# Reading a minibinder interface with a DinB family protein

The target is a DinB family protein from Bacillales.

Target sequence: MNKPFLQLYDYHMWANERVWNHLQSLPEGVFLQEVNLGFKSIAEVFGHLAAAEEVWFARIKEESPPSLAARPFANMEAVRQYMSQLQTEHHEYLASVGDMGKVVTYHNTAGEAFQNSISEILQQVVNHGTYHRGNITTMLRHLGHKGIITDYIAFLRV

Starting binder sequence: SRPRWRNKSLVPESGEEFYRNLMEAYRDYRAGKASLSEVLDYIRAILLAVYRKDDYELLKALYKTAVDVLREKFGLTDDEIAFGLIDI

In silico complex, binder last:
Amino acid sequence: MNKPFLQLYDYHMWANERVWNHLQSLPEGVFLQEVNLGFKSIAEVFGHLAAAEEVWFARIKEESPPSLAARPFANMEAVRQYMSQLQTEHHEYLASVGDMGKVVTYHNTAGEAFQNSISEILQQVVNHGTYHRGNITTMLRHLGHKGIITDYIAFLRV
Amino acid sequence: SRPRWRNKSLVPESGEEFYRNLMEAYRDYRAGKASLSEVLDYIRAILLAVYRKDDYELLKALYKTAVDVLREKFGLTDDEIAFGLIDI
Repeated sequence: MNKPFLQLYDYHMWANERVWNHLQSLPEGVFLQEVNLGFKSIAEVFGHLAAAEEVWFARIKEESPPSLAARPFANMEAVRQYMSQLQTEHHEYLASVGDMGKVVTYHNTAGEAFQNSISEILQQVVNHGTYHRGNITTMLRHLGHKGIITDYIAFLRV
Repeated sequence: SRPRWRNKSLVPESGEEFYRNLMEAYRDYRAGKASLSEVLDYIRAILLAVYRKDDYELLKALYKTAVDVLREKFGLTDDEIAFGLIDI
């Protein structure tokens, strides 16, 4: 197992946990409040994040991908329960990978074939997570709430 | 009778069939009987159904048809289309 890749996914989990805790500290209505900043609500961003990560890990495992539809979450507790279990499964899988350089073949949503290594796909998952946590922070500020710091360097200084 | 685009179980077998369904959806949209969100939900459901069957030739045809209709009829930009179709 390659320790730098597990550290990268550990960051992803740490960053998610910080955002989940912050959202749960805010008034209950914030999660579903309509903002229309690329997504209708923060709930839809989490739904998209969960779906995308599941598809990418299905590709890593060379399994049939699940639905790309955003997972419907009613509240932050539902997000935490779903995504914590998902992350536990993914962390265990990554710990079992013998060769992070292994190349998998997959088709994108448009039907085009691509090849990427497991390590490249892991980078995509983590970077995609960071991208949308930035969107959530922007949505929070738009709604009049403070964001939360999830920079990679903050994780390394824990 | 209920428009074909309202039945997500009726998976088009060609780009031309999909185009006809999307033009029904567009007419409902123009008439105020459907929202853009509902049309995008329909498109995504159809593309997902074909994707799950690994029918990539059909998927390419349906995806191209959806892009053309969303751009030419609904007036979406390329970025709006990519976002709406969840292209990953």

Every structure and effect described here is a prediction, and none rests on a binding measurement.

## The binder's helices

Problem: With the starting binder as the reference, what happens when Y63K and F83Y are made together?

Solution: The pair is predicted to diminish binding. Binder Tyr63, in helix 3, rests on target Ala110, and binder Phe83, in helix 4, on target Phe39. The candidate has no reliable bound model, so its contacts are unknown, and neither change can be singled out.

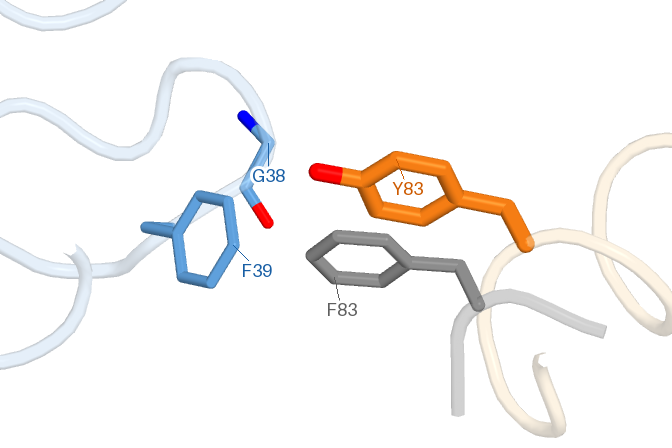
F83Y beside target Gly38 and Phe39, with the old side chain gray, the new one orange and target residues blue, as in all close-ups. Dashes in these pictures mark polar contacts in a single prediction; the description keeps to bonds found in a majority of the models.

Problem: How does the binder fare with R52Q in helix 2 and L59A in helix 3?

Solution: Predicted binding diminishes. Binder Arg52 lies against target Ser67, and binder Leu59 covers target Ala110 and Gly111, whereas their replacements only graze these patches. The binder's Ile86 also loses a backbone hydrogen bond to target Thr109. Some new packing elsewhere apparently fails to compensate.

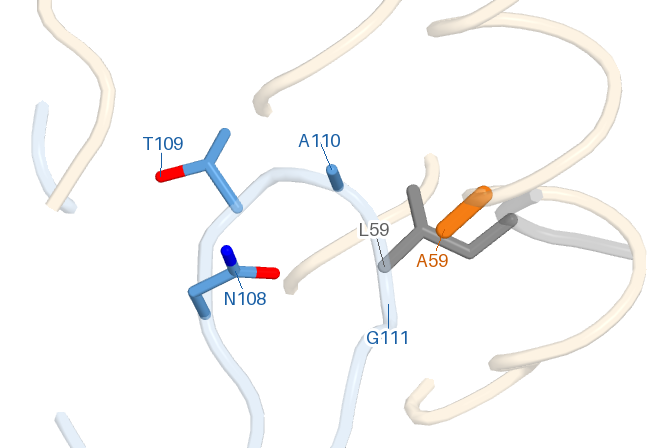
L59A beside target Asn108, Thr109, Ala110 and Gly111.

Problem: What does Y63V do alone?

Solution: It is expected to diminish binding. The candidate cannot be placed on the target with confidence. A plausible inference is that valine is too short to replace the broad ring that binder Tyr63 lays on target Ala110.

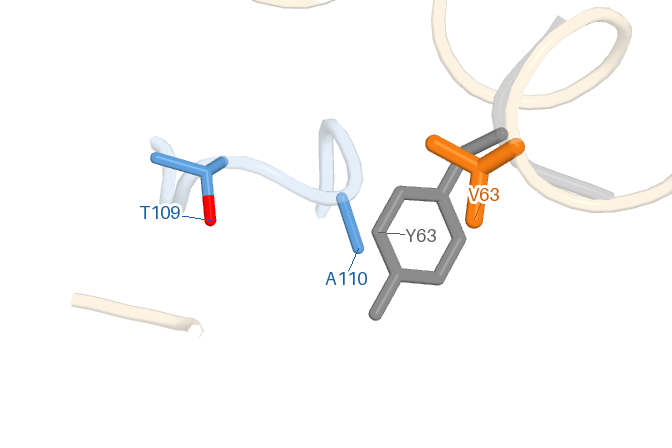
Y63V near target Thr109 and Ala110.

Problem: What follows from Y51Q with K60L?

Solution: Modelled binding diminishes sharply. Binder Tyr51, in helix 2, hydrogen-bonds to target Arg59 and the His107 backbone while touching target Pro65 and Thr109. Binder Lys60, in helix 3, lies along target Gly111 and Glu112. No dependable pose emerges. Losing a tyrosine that bridges separate target segments is probably costly, though K60L may contribute.

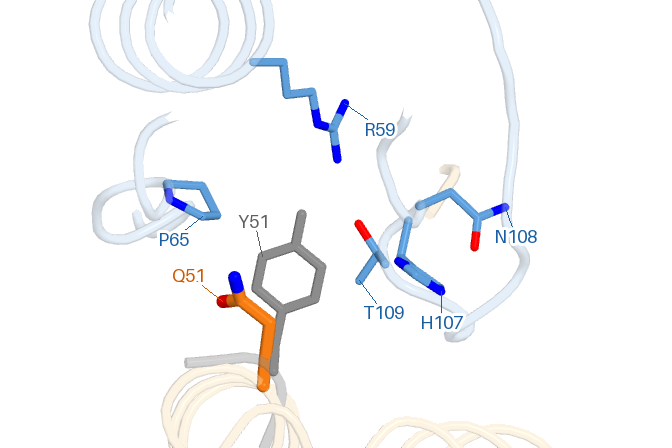
Y51Q, laid onto the reference's pose, among target Arg59, Pro65, His107 and Thr109.

Problem: Suppose Y63K comes with D87H, in the binder's C-terminal loop. What then?

Solution: This candidate is predicted to diminish binding greatly. It gives up the ring against target Ala110, along with an aspartate that only skims target Asn108 to Ala110. Its placement is uncertain, so contacts cannot explain the size of the drop.

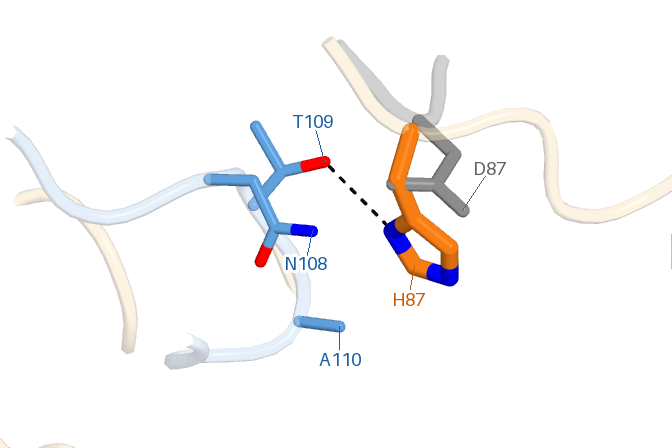
D87H beside target Asn108, Thr109 and Ala110.

Problem: How do L48V and Y51L, both in helix 2, compare with the reference?

Solution: They diminish computed binding, and the starting binder remains the reference. Binder Leu48 normally meets target Ser67, and valine has less reach. Leucine at position 51 lacks the hydroxyl for bonding to target Arg59 and His107. Either could matter, but there is no trustworthy pose to check.

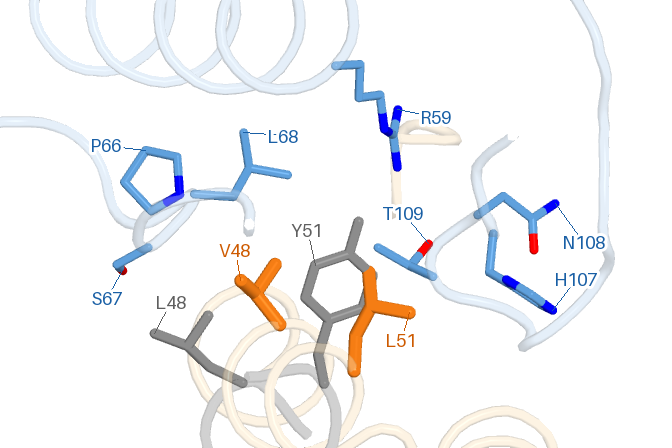
Y51L and L48V near target Arg59, Ser67, His107 and Thr109.

## The C-terminal loop and its surroundings

Problem: What is the effect of placing a charge in this loop with I86R?

Solution: The change is predicted to boost binding, and the candidate becomes the reference. Binder Ile86 offers a backbone hydrogen bond to target Thr109, while Arg86 instead reaches target Phe39 and His48. Its long chain and flat guanidinium group plausibly suit these rings. Elsewhere, binder Asp41 gains a salt bridge to target Lys40, though it also nears the like-charged target Glu44, and binder Leu48 shifts from target Ser67 to Ala69.

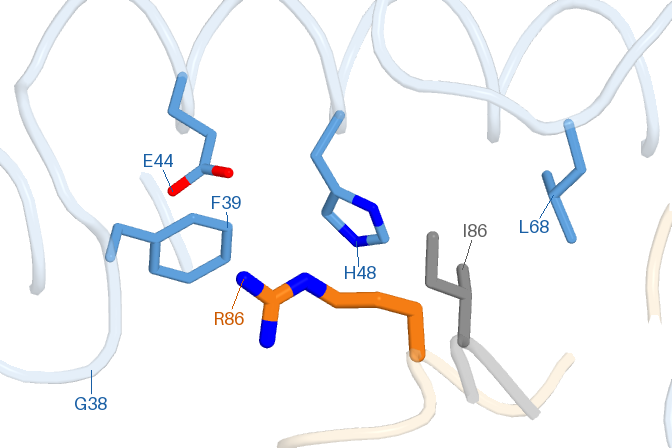
I86R among target Gly38, Phe39, Glu44 and His48.

Problem: With binder Arg86 in place, what do K60R and D87H do?

Solution: Together they boost predicted binding, and both enter the reference. Binder Arg60 gives up lysine's contact with target Glu112 but hydrogen-bonds to the target's Gly111 backbone. Where aspartate hardly engaged, binder His87 sits against target Asn108 and Ala110 and hydrogen-bonds to Thr109. The credit cannot be divided, but D87H has now appeared in both a loss and a gain, which shows the risk of judging a change by one pairing.

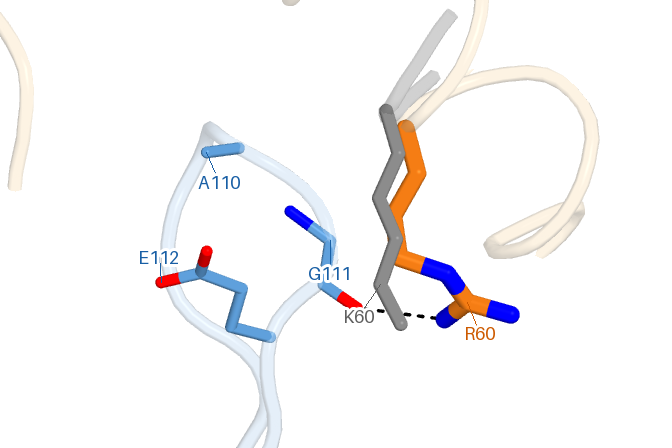
K60R beside target Ala110, Gly111 and Glu112.

Problem: How does an aromatic side chain, R86W, fare beside the target's rings?

Solution: Binding is expected to diminish. In the reference, binder Arg86 touches target Phe39 and His48 and also hydrogen-bonds to the backbone of target Gly38. Tryptophan keeps His48 and finds target Ala70, but leaves Gly38 and Phe39. Bulk alone seems a poor substitute for reach with a polar tip.

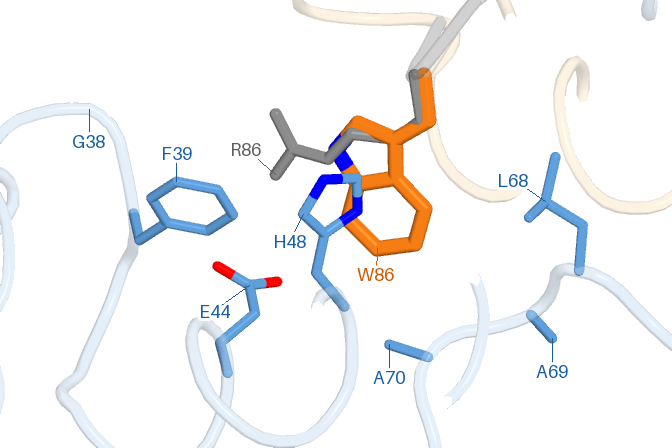
R86W with target Gly38, Phe39, His48 and Ala70.

Problem: What about the aliphatic pair F83L and R86V?

Solution: These changes diminish modelled binding. Binder Leu83 retains target Phe39 but loses phenylalanine's contact with target Gly38. Binder Val86 makes only a backbone hydrogen bond to target Thr109, as isoleucine did. Thinner coverage of the Gly38 and Phe39 patch is a likely cause, although contacts also shift along binder helices 2 and 3.

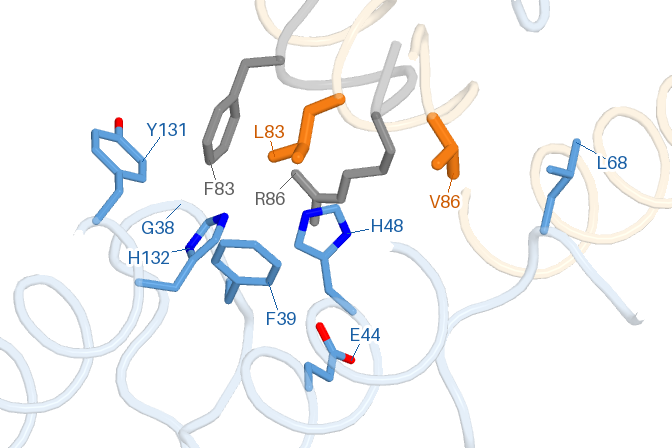
R86V and F83L near target Gly38, Phe39, His48 and Tyr131.

## Around the target's His107 and Ser67

Problem: What happens if one tyrosine is removed and another added, through Y51N and I88Y?

Solution: The exchange is predicted to diminish binding. Binder Asn51 makes no lasting contact, so tyrosine's links to target Arg59 and His107 vanish. Binder Ile88 nestles among target Ala52, Val55, Trp56 and Leu68, whereas Tyr88 leaves Ala52 and Val55 and hydrogen-bonds to target His48 and His128. The new bonds apparently do not repay the combined losses.

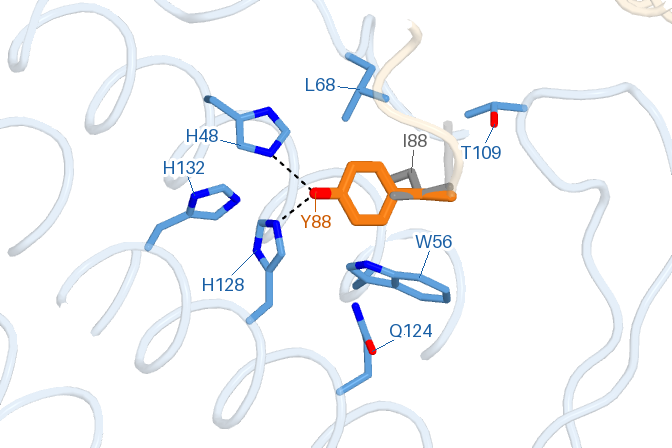
I88Y among target His48, Trp56, Leu68 and His128.

Problem: What does removing a hydroxyl from helix 3 with Y56F do?

Solution: Predicted binding is essentially unchanged, and the reference keeps Tyr56. Either ring lies against target His107 and Gly111, which suggests that the hydroxyl adds little here.

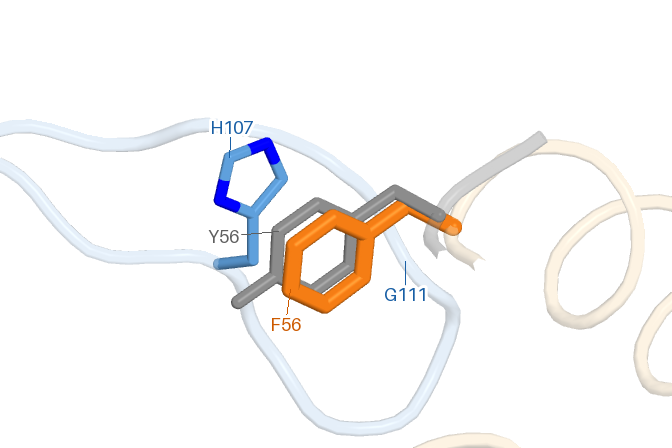
Y56F beside target His107 and Gly111.

Problem: How does the binder respond when L48D puts an acid in helix 2?

Solution: This change is predicted to boost binding greatly, and it joins the reference. Binder Leu48 leans on target Leu68 and Ala69, while Asp48 sits against target Ser67, hydrogen-bonding to it and to the Leu68 backbone. A short carboxylate seems well matched to a loop that presents a hydroxyl and a backbone amide. The gain comes even though binder Tyr51 loses its bond to target His107 and its contact with Asn108.

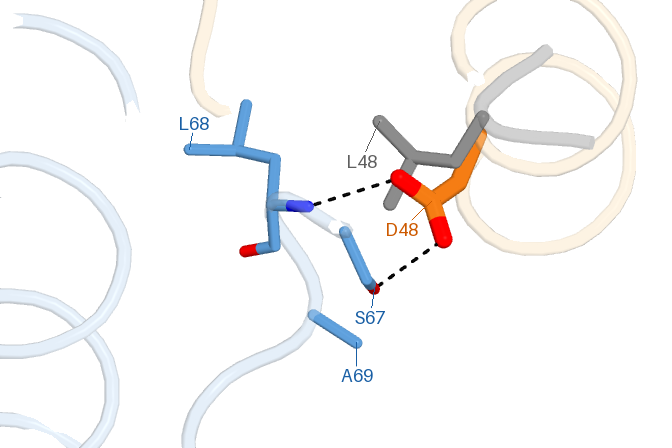
L48D beside target Ser67, Leu68 and Ala69.

Problem: One helical turn along, what comes of R52H?

Solution: Computed binding stays about level, so the reference stands. Histidine lies against target Pro66 and Ser67 just as arginine does. Binder Tyr51 recovers its contacts with target His107 and Asn108, without evident benefit.

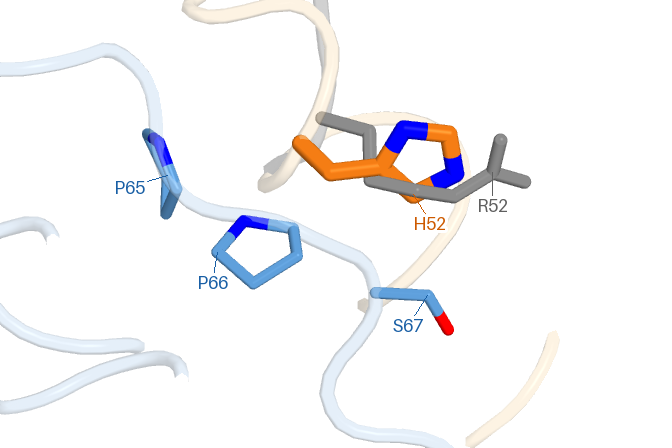
R52H near target Pro65, Pro66 and Ser67.

Problem: Where do two hydrophobic changes, D48L and H87F, take the binder?

Solution: They are expected to diminish binding steeply. Binder Leu48 returns to target Leu68 and Ala69 without aspartate's hydrogen bonds. Binder Phe87 still touches target Asn108 and Ala110 but loses histidine's bond to Thr109. The earlier result for L48D alone suggests that reversing it explains much of the drop.

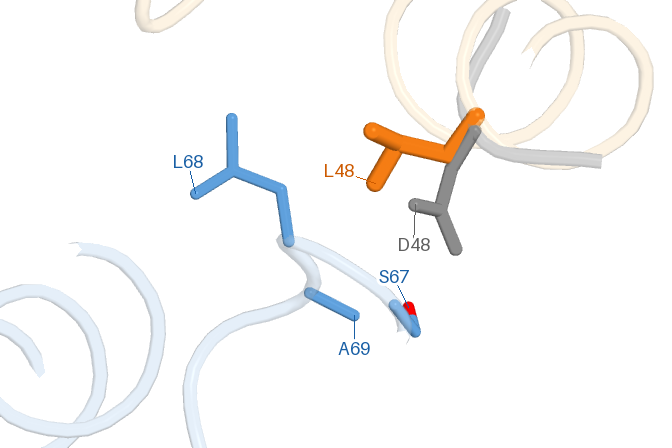
D48L with target Ser67, Leu68 and Ala69.

## Loops on both sides of the interface

Problem: What does a proline do in the binder's C-terminal loop, as R86P?

Solution: Predicted binding diminishes greatly. Binder Pro86 has a backbone hydrogen bond to target Thr109 but none of arginine's contacts with target Gly38, Phe39 and His48. Its neighbour His87 also loses its hold on target Asn108 and Thr109. Proline's restricted backbone may reshape the loop, which would explain a heavier cost than tryptophan's.

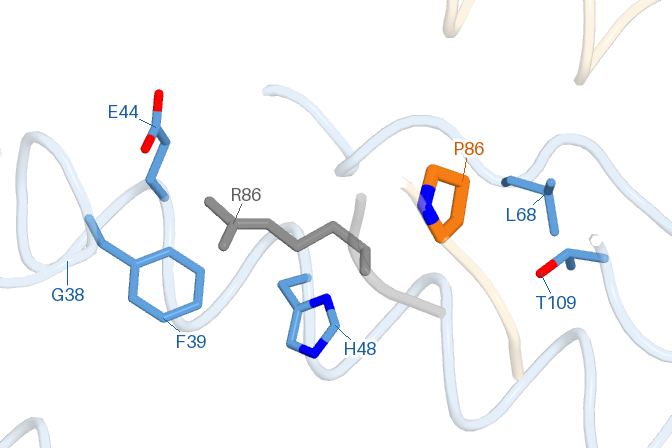
R86P among target Gly38, Phe39, His48 and Thr109.

Problem: How does R52L fare alongside D54E, in the loop after helix 2?

Solution: The pair is predicted to boost binding, and both changes pass into the reference. Binder Leu52 keeps arginine's contacts with target Pro66 and Ser67. Binder Asp54 only brushes target Ser64 and Pro65, but the longer Glu54 settles against both and hydrogen-bonds to Ser64. Binder Tyr51 also regains its bond to target His107. Glutamate's reach is a reasonable explanation, though neither change is tested alone.

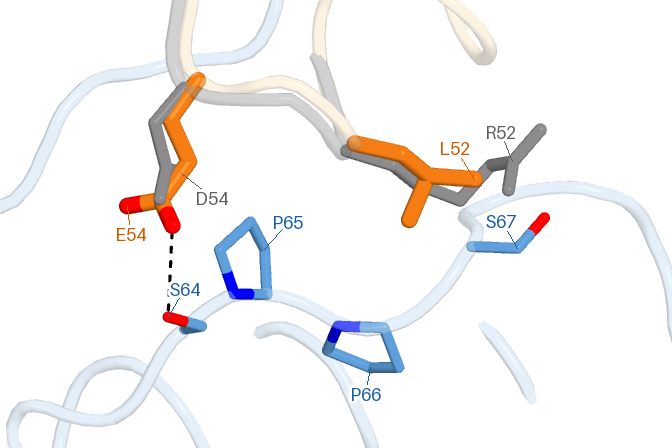
R52L and D54E along target Ser64, Pro65, Pro66 and Ser67.

Problem: What results from combining D48Q with I88Y?

Solution: Modelled binding diminishes sharply, and the reference is retained. Binder Gln48 still hydrogen-bonds to target Ser67 and the Leu68 backbone, and adds the Ala69 backbone, so its contacts do not explain the drop. Aspartate's charge or shorter length may matter. Binder Tyr88 gains target His48 but loses Trp56 and a backbone-to-backbone bond with target Thr109, while binder Glu54 loosens against target Ser64. Either change could be responsible.

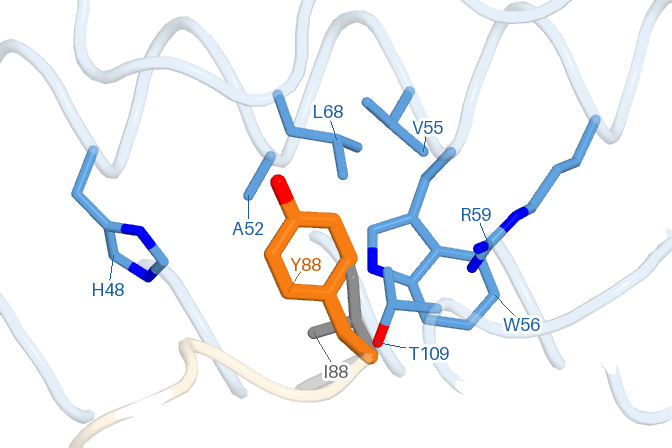
I88Y among target His48, Ala52, Val55, Trp56 and Thr109.

## The whole interface

The best candidate overall carries L48D, R52L, D54E, K60R, I86R and D87H. Together these changes are predicted to boost binding greatly over the start, and the interface is modelled with confidence.

Final binder sequence: SRPRWRNKSLVPESGEEFYRNLMEAYRDYRAGKASLSEVLDYIRAILDAVYLKEDYELLRALYKTAVDVLREKFGLTDDEIAFGLRHI

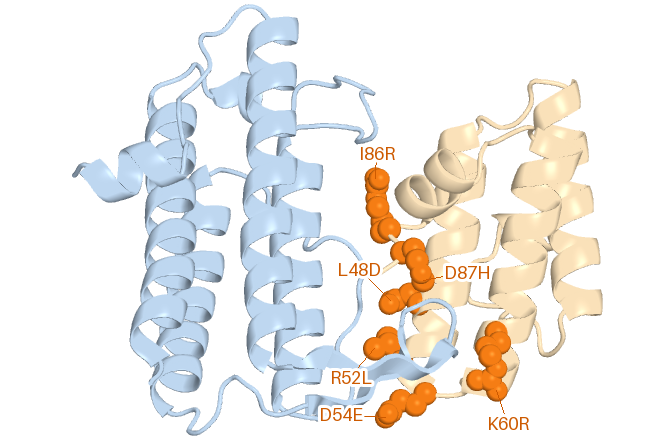
The final complex, with the target pale blue, the binder pale orange and side chains that differ from the start as orange spheres.

What, then, does this target want? Along its loop from Ser64 to Leu68, the predictions favor hydrogen-bond acceptors of suitable length. Aspartate at binder position 48 has the clearest support, far outperforming leucine. Glutamate at 54 is favored in company with leucine at 52, a position where several side chains make the same contacts.

Near target Gly38, Phe39 and His48, the predictions favor a long side chain with a polar tip, binder Arg86, with Phe83 kept nearby. Along target His107 to Gly111, they favor binder Tyr63, an aromatic ring at 56, and the hydrogen-bonding pair of Arg60 and His87. They also support keeping binder Leu59 for packing, Tyr51 as a bridge between target segments, and Ile88 in the hydrophobic pocket by target Val55 and Trp56, although these three are changed only in pairs.

The predictions argue against tryptophan and especially proline at binder position 86, valine at 63, and leucine at 48. With less certainty, they also disfavor lysine at 63, glutamine at 48, tyrosine at 88, and giving up the tyrosine at 51.